Q: The target is a cytochrome c domain-containing protein from a Halothiobacillaceae bacterium, possibly one domain of it: MIKQIQTVFVMSLIGLFLNGMAYAADPGNGGQVYSRHCTTCHGDGGRGTMPGVPDFTRGQGLFKPNSDLISIIEQGKQIMPAYQGILSRGEMDDVVAYIRSMY

The starting binder is a 124-residue nanobody: QVQLVESGGGLVQAGGSLRLSCAASGRTSGILRMGWFRQAPGKEREFVAAIKWSGGSTYYADSVKGRFTISRDNAKNTVYLQMNSLKPEDTAVYYCAAIGGETSGGVSQFKVYWGQGTQVTVSS

Here is the predicted structure of the unmutated complex.
Amino acid sequence: MIKQIQTVFVMSLIGLFLNGMAYAADPGNGGQVYSRHCTTCHGDGGRGTMPGVPDFTRGQGLFKPNSDLISIIEQGKQIMPAYQGILSRGEMDDVVAYIRSMY
Amino acid sequence: QVQLVESGGGLVQAGGSLRLSCAASGRTSGILRMGWFRQAPGKEREFVAAIKWSGGSTYYADSVKGRFTISRDNAKNTVYLQMNSLKPEDTAVYYCAAIGGETSGGVSQFKVYWGQGTQVTVSS
């Protein structure tokens, strides 16, 4: 009974750990999403093309959790339009990973 | 194309008020957001305020929160900036901006349109 409990606990921990790692963002796909949707305002290199747009290569706007960056992409911010209904959640995760790689 | 025309700028004493207007014309059906930027002499153009066309959510730069109010009249395709408690530091050319367009074929074709600017001068 104790050995079976330890085996089930270990298998459950492995399962929980694997489930927590089931999705890894794909910055390669993020780069494609970025080129299709973001470059007009954020620039090909992430430096920004208009006033008030953050320079991602300097980390501007990036010192916050991924959930906050996703919320900005979903809802828009200031002059930035909303992408809810345009990008999937997976695409948003991917583009966030890509943007963070620019810093 | 979208054309933006600002009006309502002028000279005002510190502590005074001004109301700016920006009328949009042309292909306005695709406008998603409108807002205001400003540029003081020798400085970069900076964000002031924006309003979401649908739903009317508003955004403000920290330097103007509590003093400036952005609003819209969708029937007139016009945004307003009510500027209260003006300070000499608010002296700048104020530019209206609009973002609009569409996503087609998996590519966003959003464009940013700018007005000509209207001068606001706040004397001490």
């Amino acid at each position: 009974m104790i050995k079976q409990i330890q085996t089930v606990f270990v298998m459950s921990l492995i399962g929980l750990f694997l489930n927590g790692m089931a999705y890894a963002a794909d910055p390669g796909n993020g780069g494609q999403v970025y080129s299709r949707h973001c470059t007009t305002c954020h620039g090909d290199g992430g430096r920004g093309t208009m006033p008030g747009v953050p320079d991602f290569t300097r980390g501007q706007g990036l010192f916050k959790p991924n959930s906050d960056l996703i919320s900005i992409i979903e809802q828009g911010k200031q002059i930035m339009p909303a992408y809810q209904g345009i990008l999937s959640r997976g695409e948003m995760d991917d583009v966030v990973a890509y943007i963070r790689s620019m810093y | 194309q979208v054309q933006l025309v600002e009006s309502g700028g002028g000279l005002v004493q510190a502590g005074g008020s001004l109301r700016l207007s920006c009328a949009a014309s042309g292909r306005t059906s695709g406008i998603l957001r409108m807002g205001w930027f400003r540029q003081a002499p020798g400085k970069e153009r900076e964000f002031v305020a924006a309003i979401k066309w649908s739903g009317g959510s508003t955004y403000y730069a920290d330097s103007v929160k509590g003093r400036f109010t952005i609003s819209r009249d969708n029937a007139k395709n016009t945004v307003y900036l009510q500027m209260n408690s003006l300070k000499p530091e608010d002296t700048a050319v104020y530019y209206c901006a609009a973002i609009g367009g569409e996503t087609s074929g998996g590519v966003s074709q959003f464009k940013v349109y700018w007005g000509q600017g209207t001068q606001v001068t706040v004397s001490s």

Where do they meet?

A: Mainly along the target loop from Q78 to P81, with further contacts at target M50, P51, H37, Y83 and I86. The binder uses all three CDRs, plus framework residues F37, R45, F47 and W114. Numbering runs sequentially along each chain, without an antibody scheme. Every structure and binding effect here is computed, not measured. Each trial modifies the best design so far, the incumbent.

Q: What does R33->Q do in CDR1?

A: Binder R33 hydrogen-bonds to the backbone of target Q75, Q78 and M80, and lies against G76 and I79 through P81. The mutation is predicted to impair binding, so the starting design stays. No reliable pose emerges, though glutamine plausibly cannot span all the backbone groups that arginine reaches.

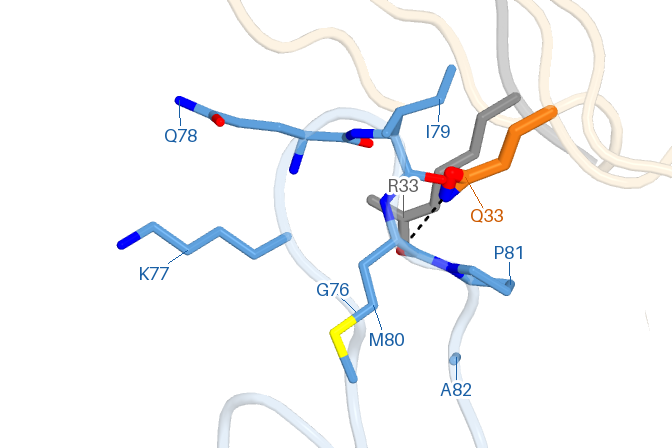
R33->Q beside target G76 through A82, with the old side chain gray, the new one orange and target residues blue. Only one of the repeated predictions is pictured each time, with dashes for its possible hydrogen bonds; the description keeps to bonds found in a majority of the models.

Q: And Q109->G in CDR3?

A: Binder Q109 has no consistent contact with the target. Glycine is predicted to impair binding and is dropped. The variant cannot be placed with confidence, so contacts offer no explanation; glycine may make the loop too flexible.

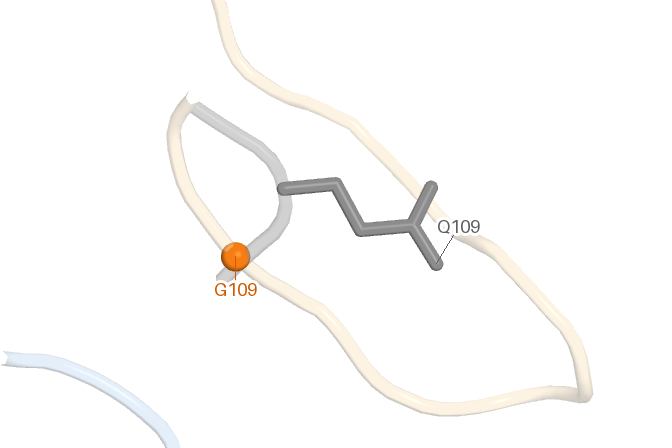
Q109->G, with no target residue near enough to draw.

Q: What about R33->Q/F110->D?

A: Binder R33 holds the target loop's backbone, while F110 in CDR3 rests on target P81 and Y83. Together the mutations are predicted to improve binding, and this becomes the incumbent.

Binder Q33 bonds to the backbone of target Q78 and touches I79 and P81. Binder D110 hydrogen-bonds to target H37 and Y83, and its backbone pairs with that of R36. Binder L32 now reaches target P81 and I86, while binder G106 and S108 lose their bonds to H37. Since R33->Q alone fares worse, aspartate makes the difference in that background, probably because its carboxylate suits the histidine and the tyrosine hydroxyl. Whether it needs Q33 is untested.

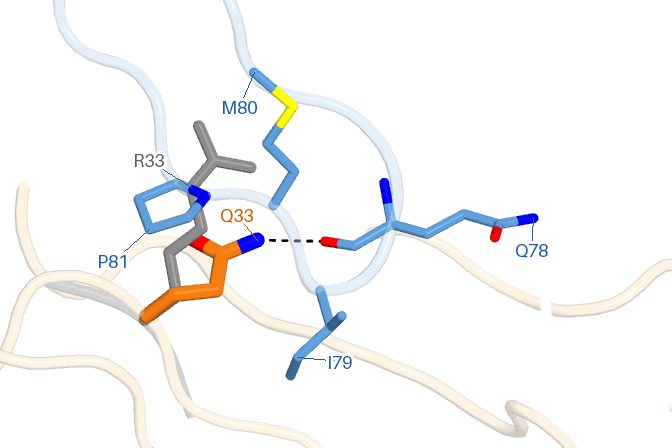
R33->Q near target Q78 through P81, with the old binder laid onto the new pose.

Q: From there, what does Q33->M/D110->V do?

A: Binder Q33 bonds to target Q78, and binder D110 to target R36, H37 and Y83. This pair is predicted to impair binding severely and is discarded. There is no dependable pose to inspect. Losing both polar side chains is a likely cause, but their shares cannot be separated.

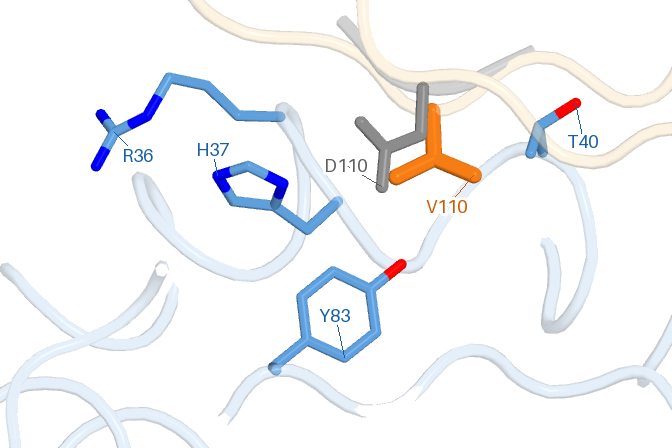
D110->V near target R36, H37, T40 and Y83, with the variant laid onto the earlier design's pose.

Q: How does G101->L fare?

A: Binder G101, in CDR3, makes no lasting target contact. Leucine is predicted to improve binding and is carried forward. It reaches target I86, while binder V107 gains contact with target R36 and binder D110 with the ring of target Y83. Binder Q109 loses a bond to the backbone of target S35. Covering the nonpolar isoleucine probably supplies the benefit.

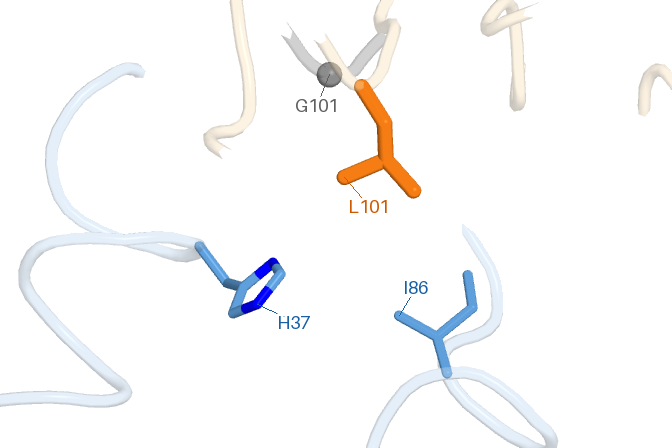
G101->L with target H37 and I86.

Q: What happens with K111->S?

A: Binder K111 only grazes target T40. Binding is predicted to stay about the same, and the incumbent keeps lysine. Serine grazes T40 too, suggesting that neither side chain contributes much.

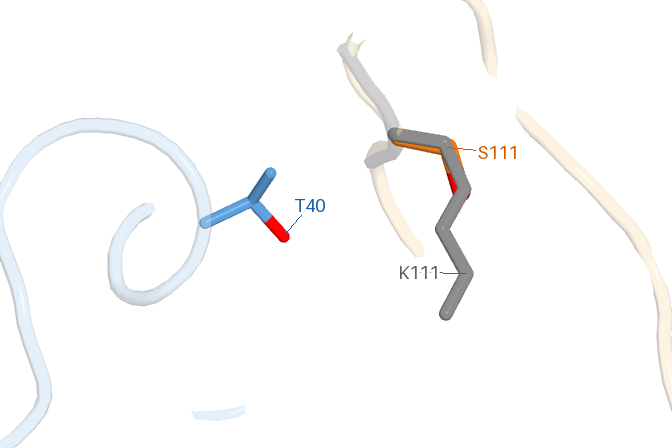
K111->S beside target T40.

Q: And L32->I/D110->L?

A: Binder L32, in CDR1, sits against target P81 and I86; binder D110 bonds to target R36, H37 and Y83. The combination is predicted to impair binding and is set aside. I32 retains only P81. L110 keeps the backbone bond to R36 and touches target H37, T40 and P81, but cannot make the side-chain hydrogen bonds. That loss may matter, although neither mutation is isolated.

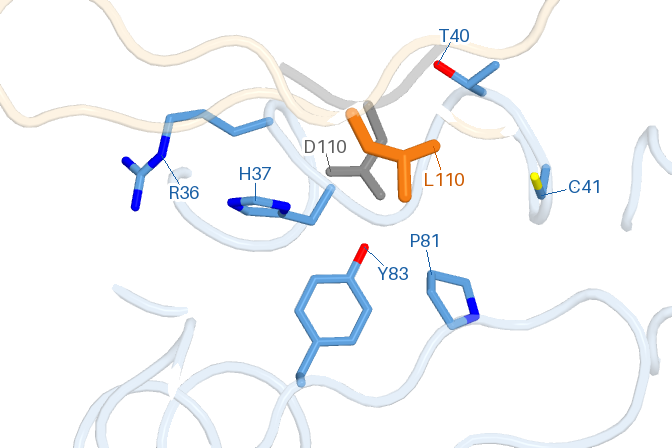
D110->L among target R36, H37, T40, C41, P81 and Y83.

Q: What comes of L32->F/K52->R?

A: Binder L32 touches target P81 and I86, and K52 in CDR2 bonds to the backbone of target Q75. These mutations are predicted to impair binding, so neither is kept. F32 adds contact with target Y83, and R52 bonds instead to the backbone of target Q78 and M80. The ring may crowd the site, or arginine may intrude where binder Q33 sits; the contacts do not settle it.

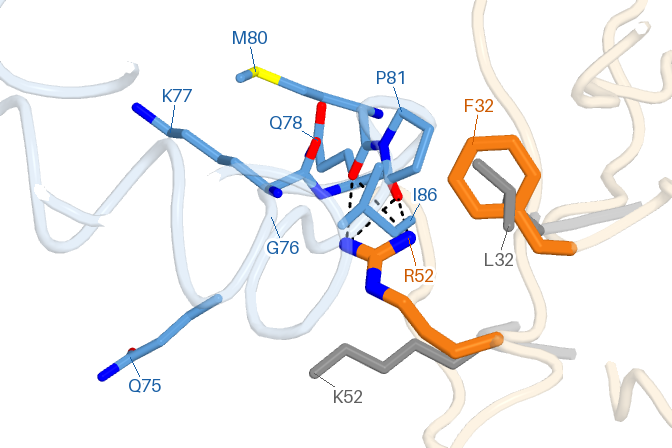
L32->F/K52->R with target Q75 through Q78, M80, P81 and I86.

Q: What about L101->M?

A: Binder L101 leans on target I86. Methionine is predicted to leave binding essentially unchanged, so leucine stays. M101 keeps that contact and also reaches target H37. Either nonpolar chain seems able to cover I86.

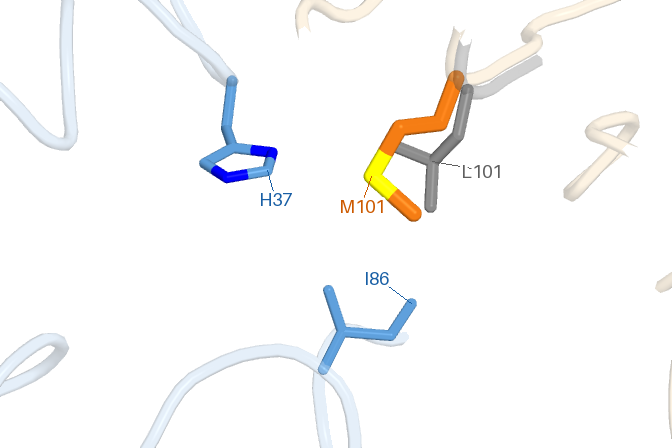
L101->M with target H37 and I86.

Q: How does L32->F/A97->Y turn out?

A: Binder L32 contacts target P81 and I86, while A97, at the base of CDR3, just brushes target I79. The pair is predicted to impair binding greatly, and the incumbent stands. F32 keeps leucine's partners, and Y97 presses on I79. Binder Q33 shifts its backbone partner from target Q78 to I79, and binder F37 loses target P51. Added bulk may displace these neighbors, though neither ring can be blamed alone.

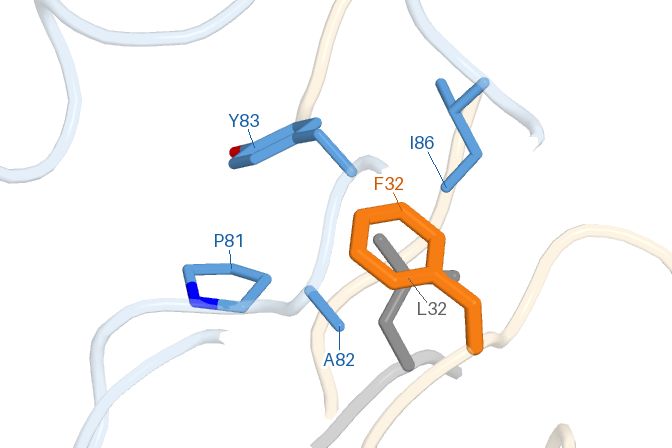
L32->F beside target P81, A82, Y83 and I86.

Q: And Q33->L/D110->P?

A: Binder Q33 bonds to the backbone of target Q78, and binder D110 to target R36, H37 and Y83. This trial is predicted to impair binding sharply and is not adopted. No trustworthy pose results. Both side chains lose their hydrogen-bonding groups, and proline also lacks a backbone NH, which could break the pairing with R36.

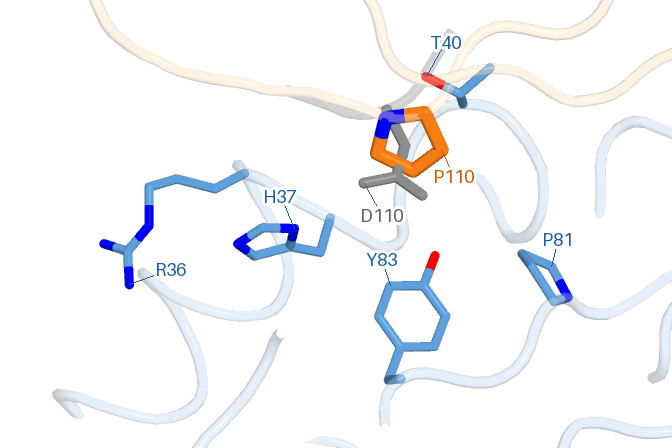
D110->P with target R36, H37, T40, P81 and Y83.

Q: What about L32->M?

A: Binder L32 lies against target P81 and I86. Predicted binding hardly changes, and leucine is retained. M32 touches only P81, so reaching I86 from here appears dispensable, perhaps because binder L101 also covers it.

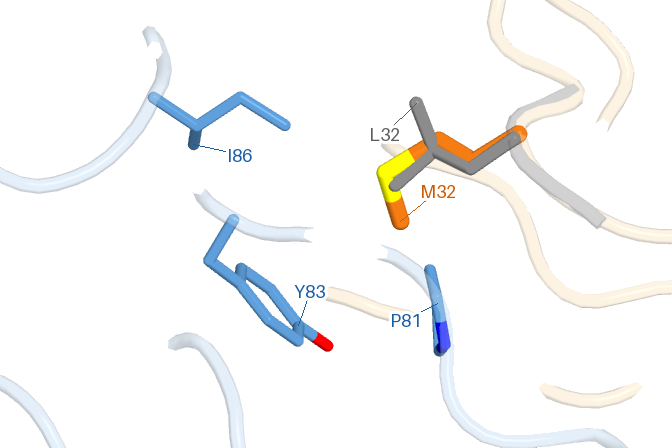
L32->M near target P81, Y83 and I86.

Q: What does G100->Y do?

A: Binder G100, in CDR3, has no stable target partner. Tyrosine is predicted to improve binding and joins Q33, L101 and D110 in the incumbent. It has no stable partner either, so contacts do not explain the gain. Replacing glycine might steady the loop.

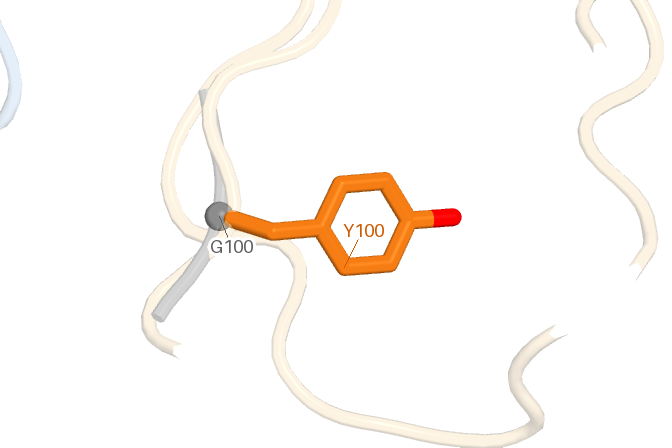
G100->Y, with no target residue near enough to draw.

Q: How does Q33->L fare alone?

A: Binder Q33 bonds to the backbone of target Q78 and touches I79 and P81. Leucine is predicted to impair binding severely and is rejected. It keeps only I79, while binder R45, F47 and I99 lose contact with target P51, Q78 and I79, respectively. Glutamine's amide probably helps seat this loop against the binder.

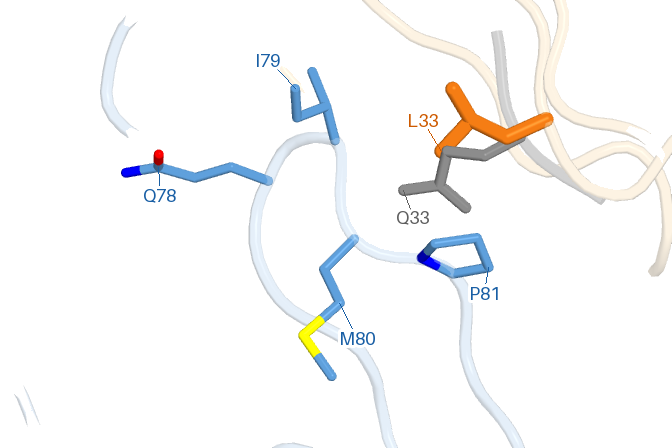
Q33->L beside target Q78 through P81.

Q: And L32->Y?

A: Binder L32 rests on target P81 and I86. Tyrosine is predicted to impair binding by a wide margin, so leucine remains. Y32 keeps both contacts and adds a hydrogen bond to target Y83, with new bonds appearing elsewhere too. These gains do not explain the result; the ring may be too bulky, consistent with both trials containing F32.

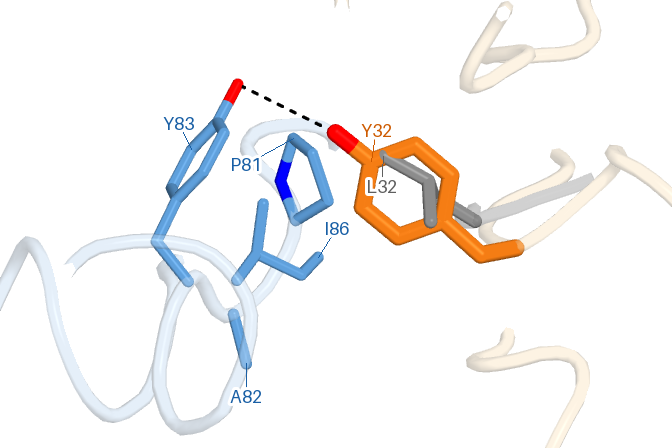
L32->Y with target P81, A82, Y83 and I86.

Q: What happens with G55->D/Q109->L?

A: Binder G55, in CDR2, has no regular target contact, and binder Q109 now lies against target R36. The pair is predicted to improve binding, and both are carried forward. D55 also lacks a regular contact, while L109 stays on R36. Leucine may suit the nonpolar stem of that arginine, but the credit cannot be divided.

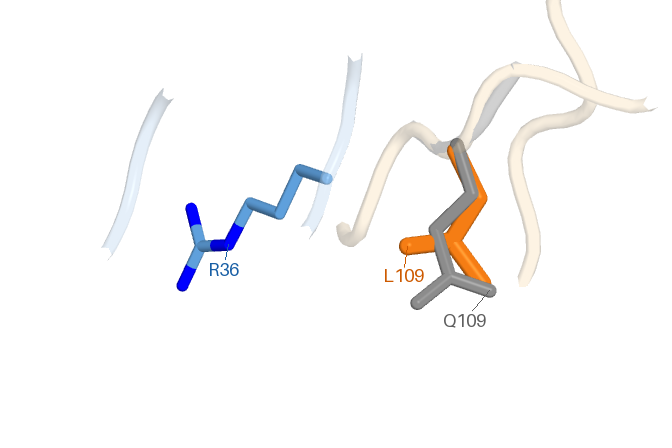
Q109->L beside target R36.

Q: What about D110->E?

A: Binder D110 bonds to target H37 and Y83, and backbone to backbone with R36. Glutamate is predicted to impair binding and is not kept. It preserves the H37 and Y83 bonds, but its backbone bonds to target T40 instead of R36. The extra methylene probably pushes the loop out of register.

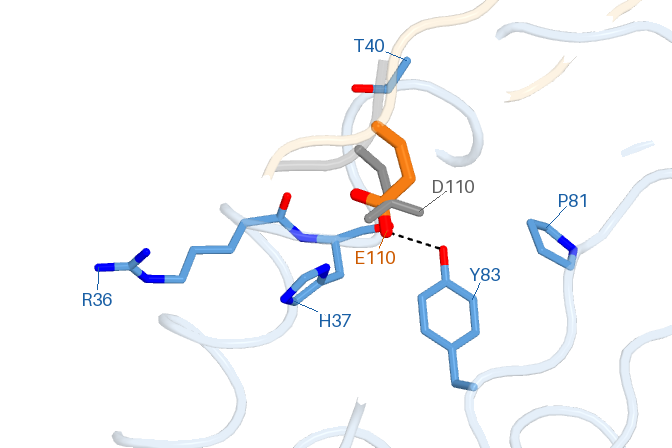
D110->E among target R36, H37, T40, P81 and Y83.

Q: And D110->M?

A: Binder D110 again starts with bonds to target R36, H37 and Y83. Methionine is predicted to impair binding, leaving aspartate in place. M110 keeps the R36 pairing, adds a backbone bond to target T40, and touches target H37, P81 and Y83. That apparently fails to replace the carboxylate's hydrogen bonds.

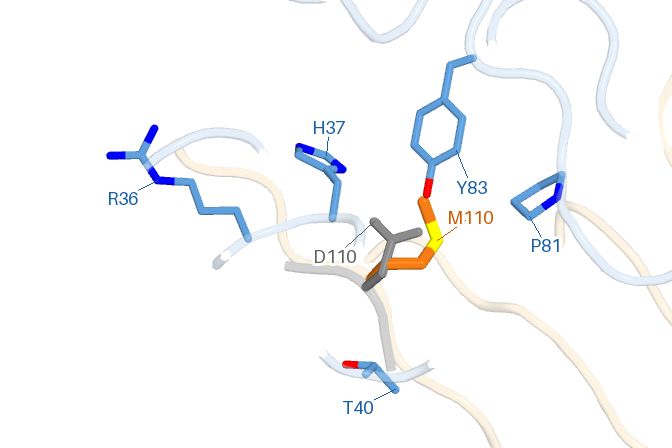
D110->M among target R36, H37, T40, P81 and Y83.

Q: What does S108->A do?

A: Binder S108 skims target R36 and H37. Alanine is predicted to make little difference to binding, so serine stays. A108 skims the same residues, suggesting that the hydroxyl is unimportant in this design.

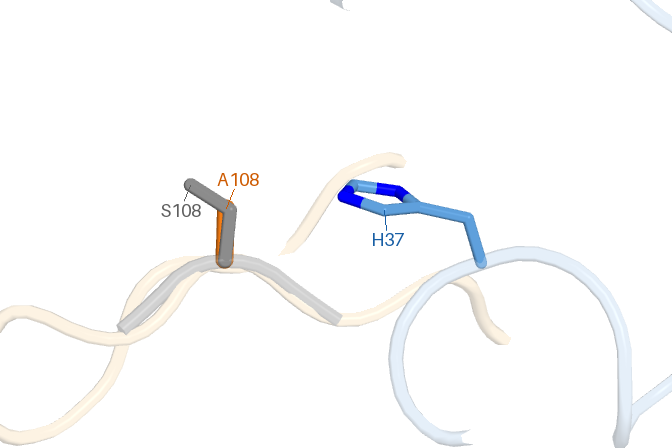
S108->A near target H37.

Q: Which design is best overall?

A: The one carrying R33->Q/G55->D/G100->Y/G101->L/Q109->L/F110->D, which has a confidently modelled interface and is predicted to bind far better than the start: QVQLVESGGGLVQAGGSLRLSCAASGRTSGILQMGWFRQAPGKEREFVAAIKWSDGSTYYADSVKGRFTISRDNAKNTVYLQMNSLKPEDTAVYYCAAIYLETSGGVSLDKVYWGQGTQVTVSS

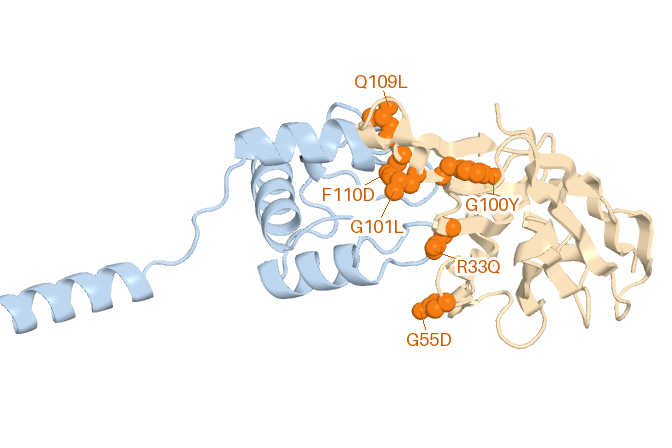
The whole final complex, with the target pale blue, the binder pale orange and side chains that differ from the start as orange spheres.

Q: So what does this target want from a binder?

A: The predictions favor two polar anchors amid nonpolar contacts. At binder 110 they favor aspartate, which bonds to target H37 and Y83 while keeping the backbone paired with R36. Alongside it, they favor glutamine at binder 33, bonding to the backbone of target Q78.

Leucine or methionine suits binder 32 and 101, facing target P81 and I86. Binder F37, F47, I99, V112 and W114 together cover target M50, P51 and I79, though no trial varies them. Binder Y100 and the D55/L109 pair are also favored, for less certain reasons, while 108 and 111 tolerate the mutations tried.

The predictions argue against making either anchor nonpolar, lengthening the acid at 110, placing an aromatic ring at 32, or putting glycine at 109. Extra contacts alone do not ensure better predicted binding.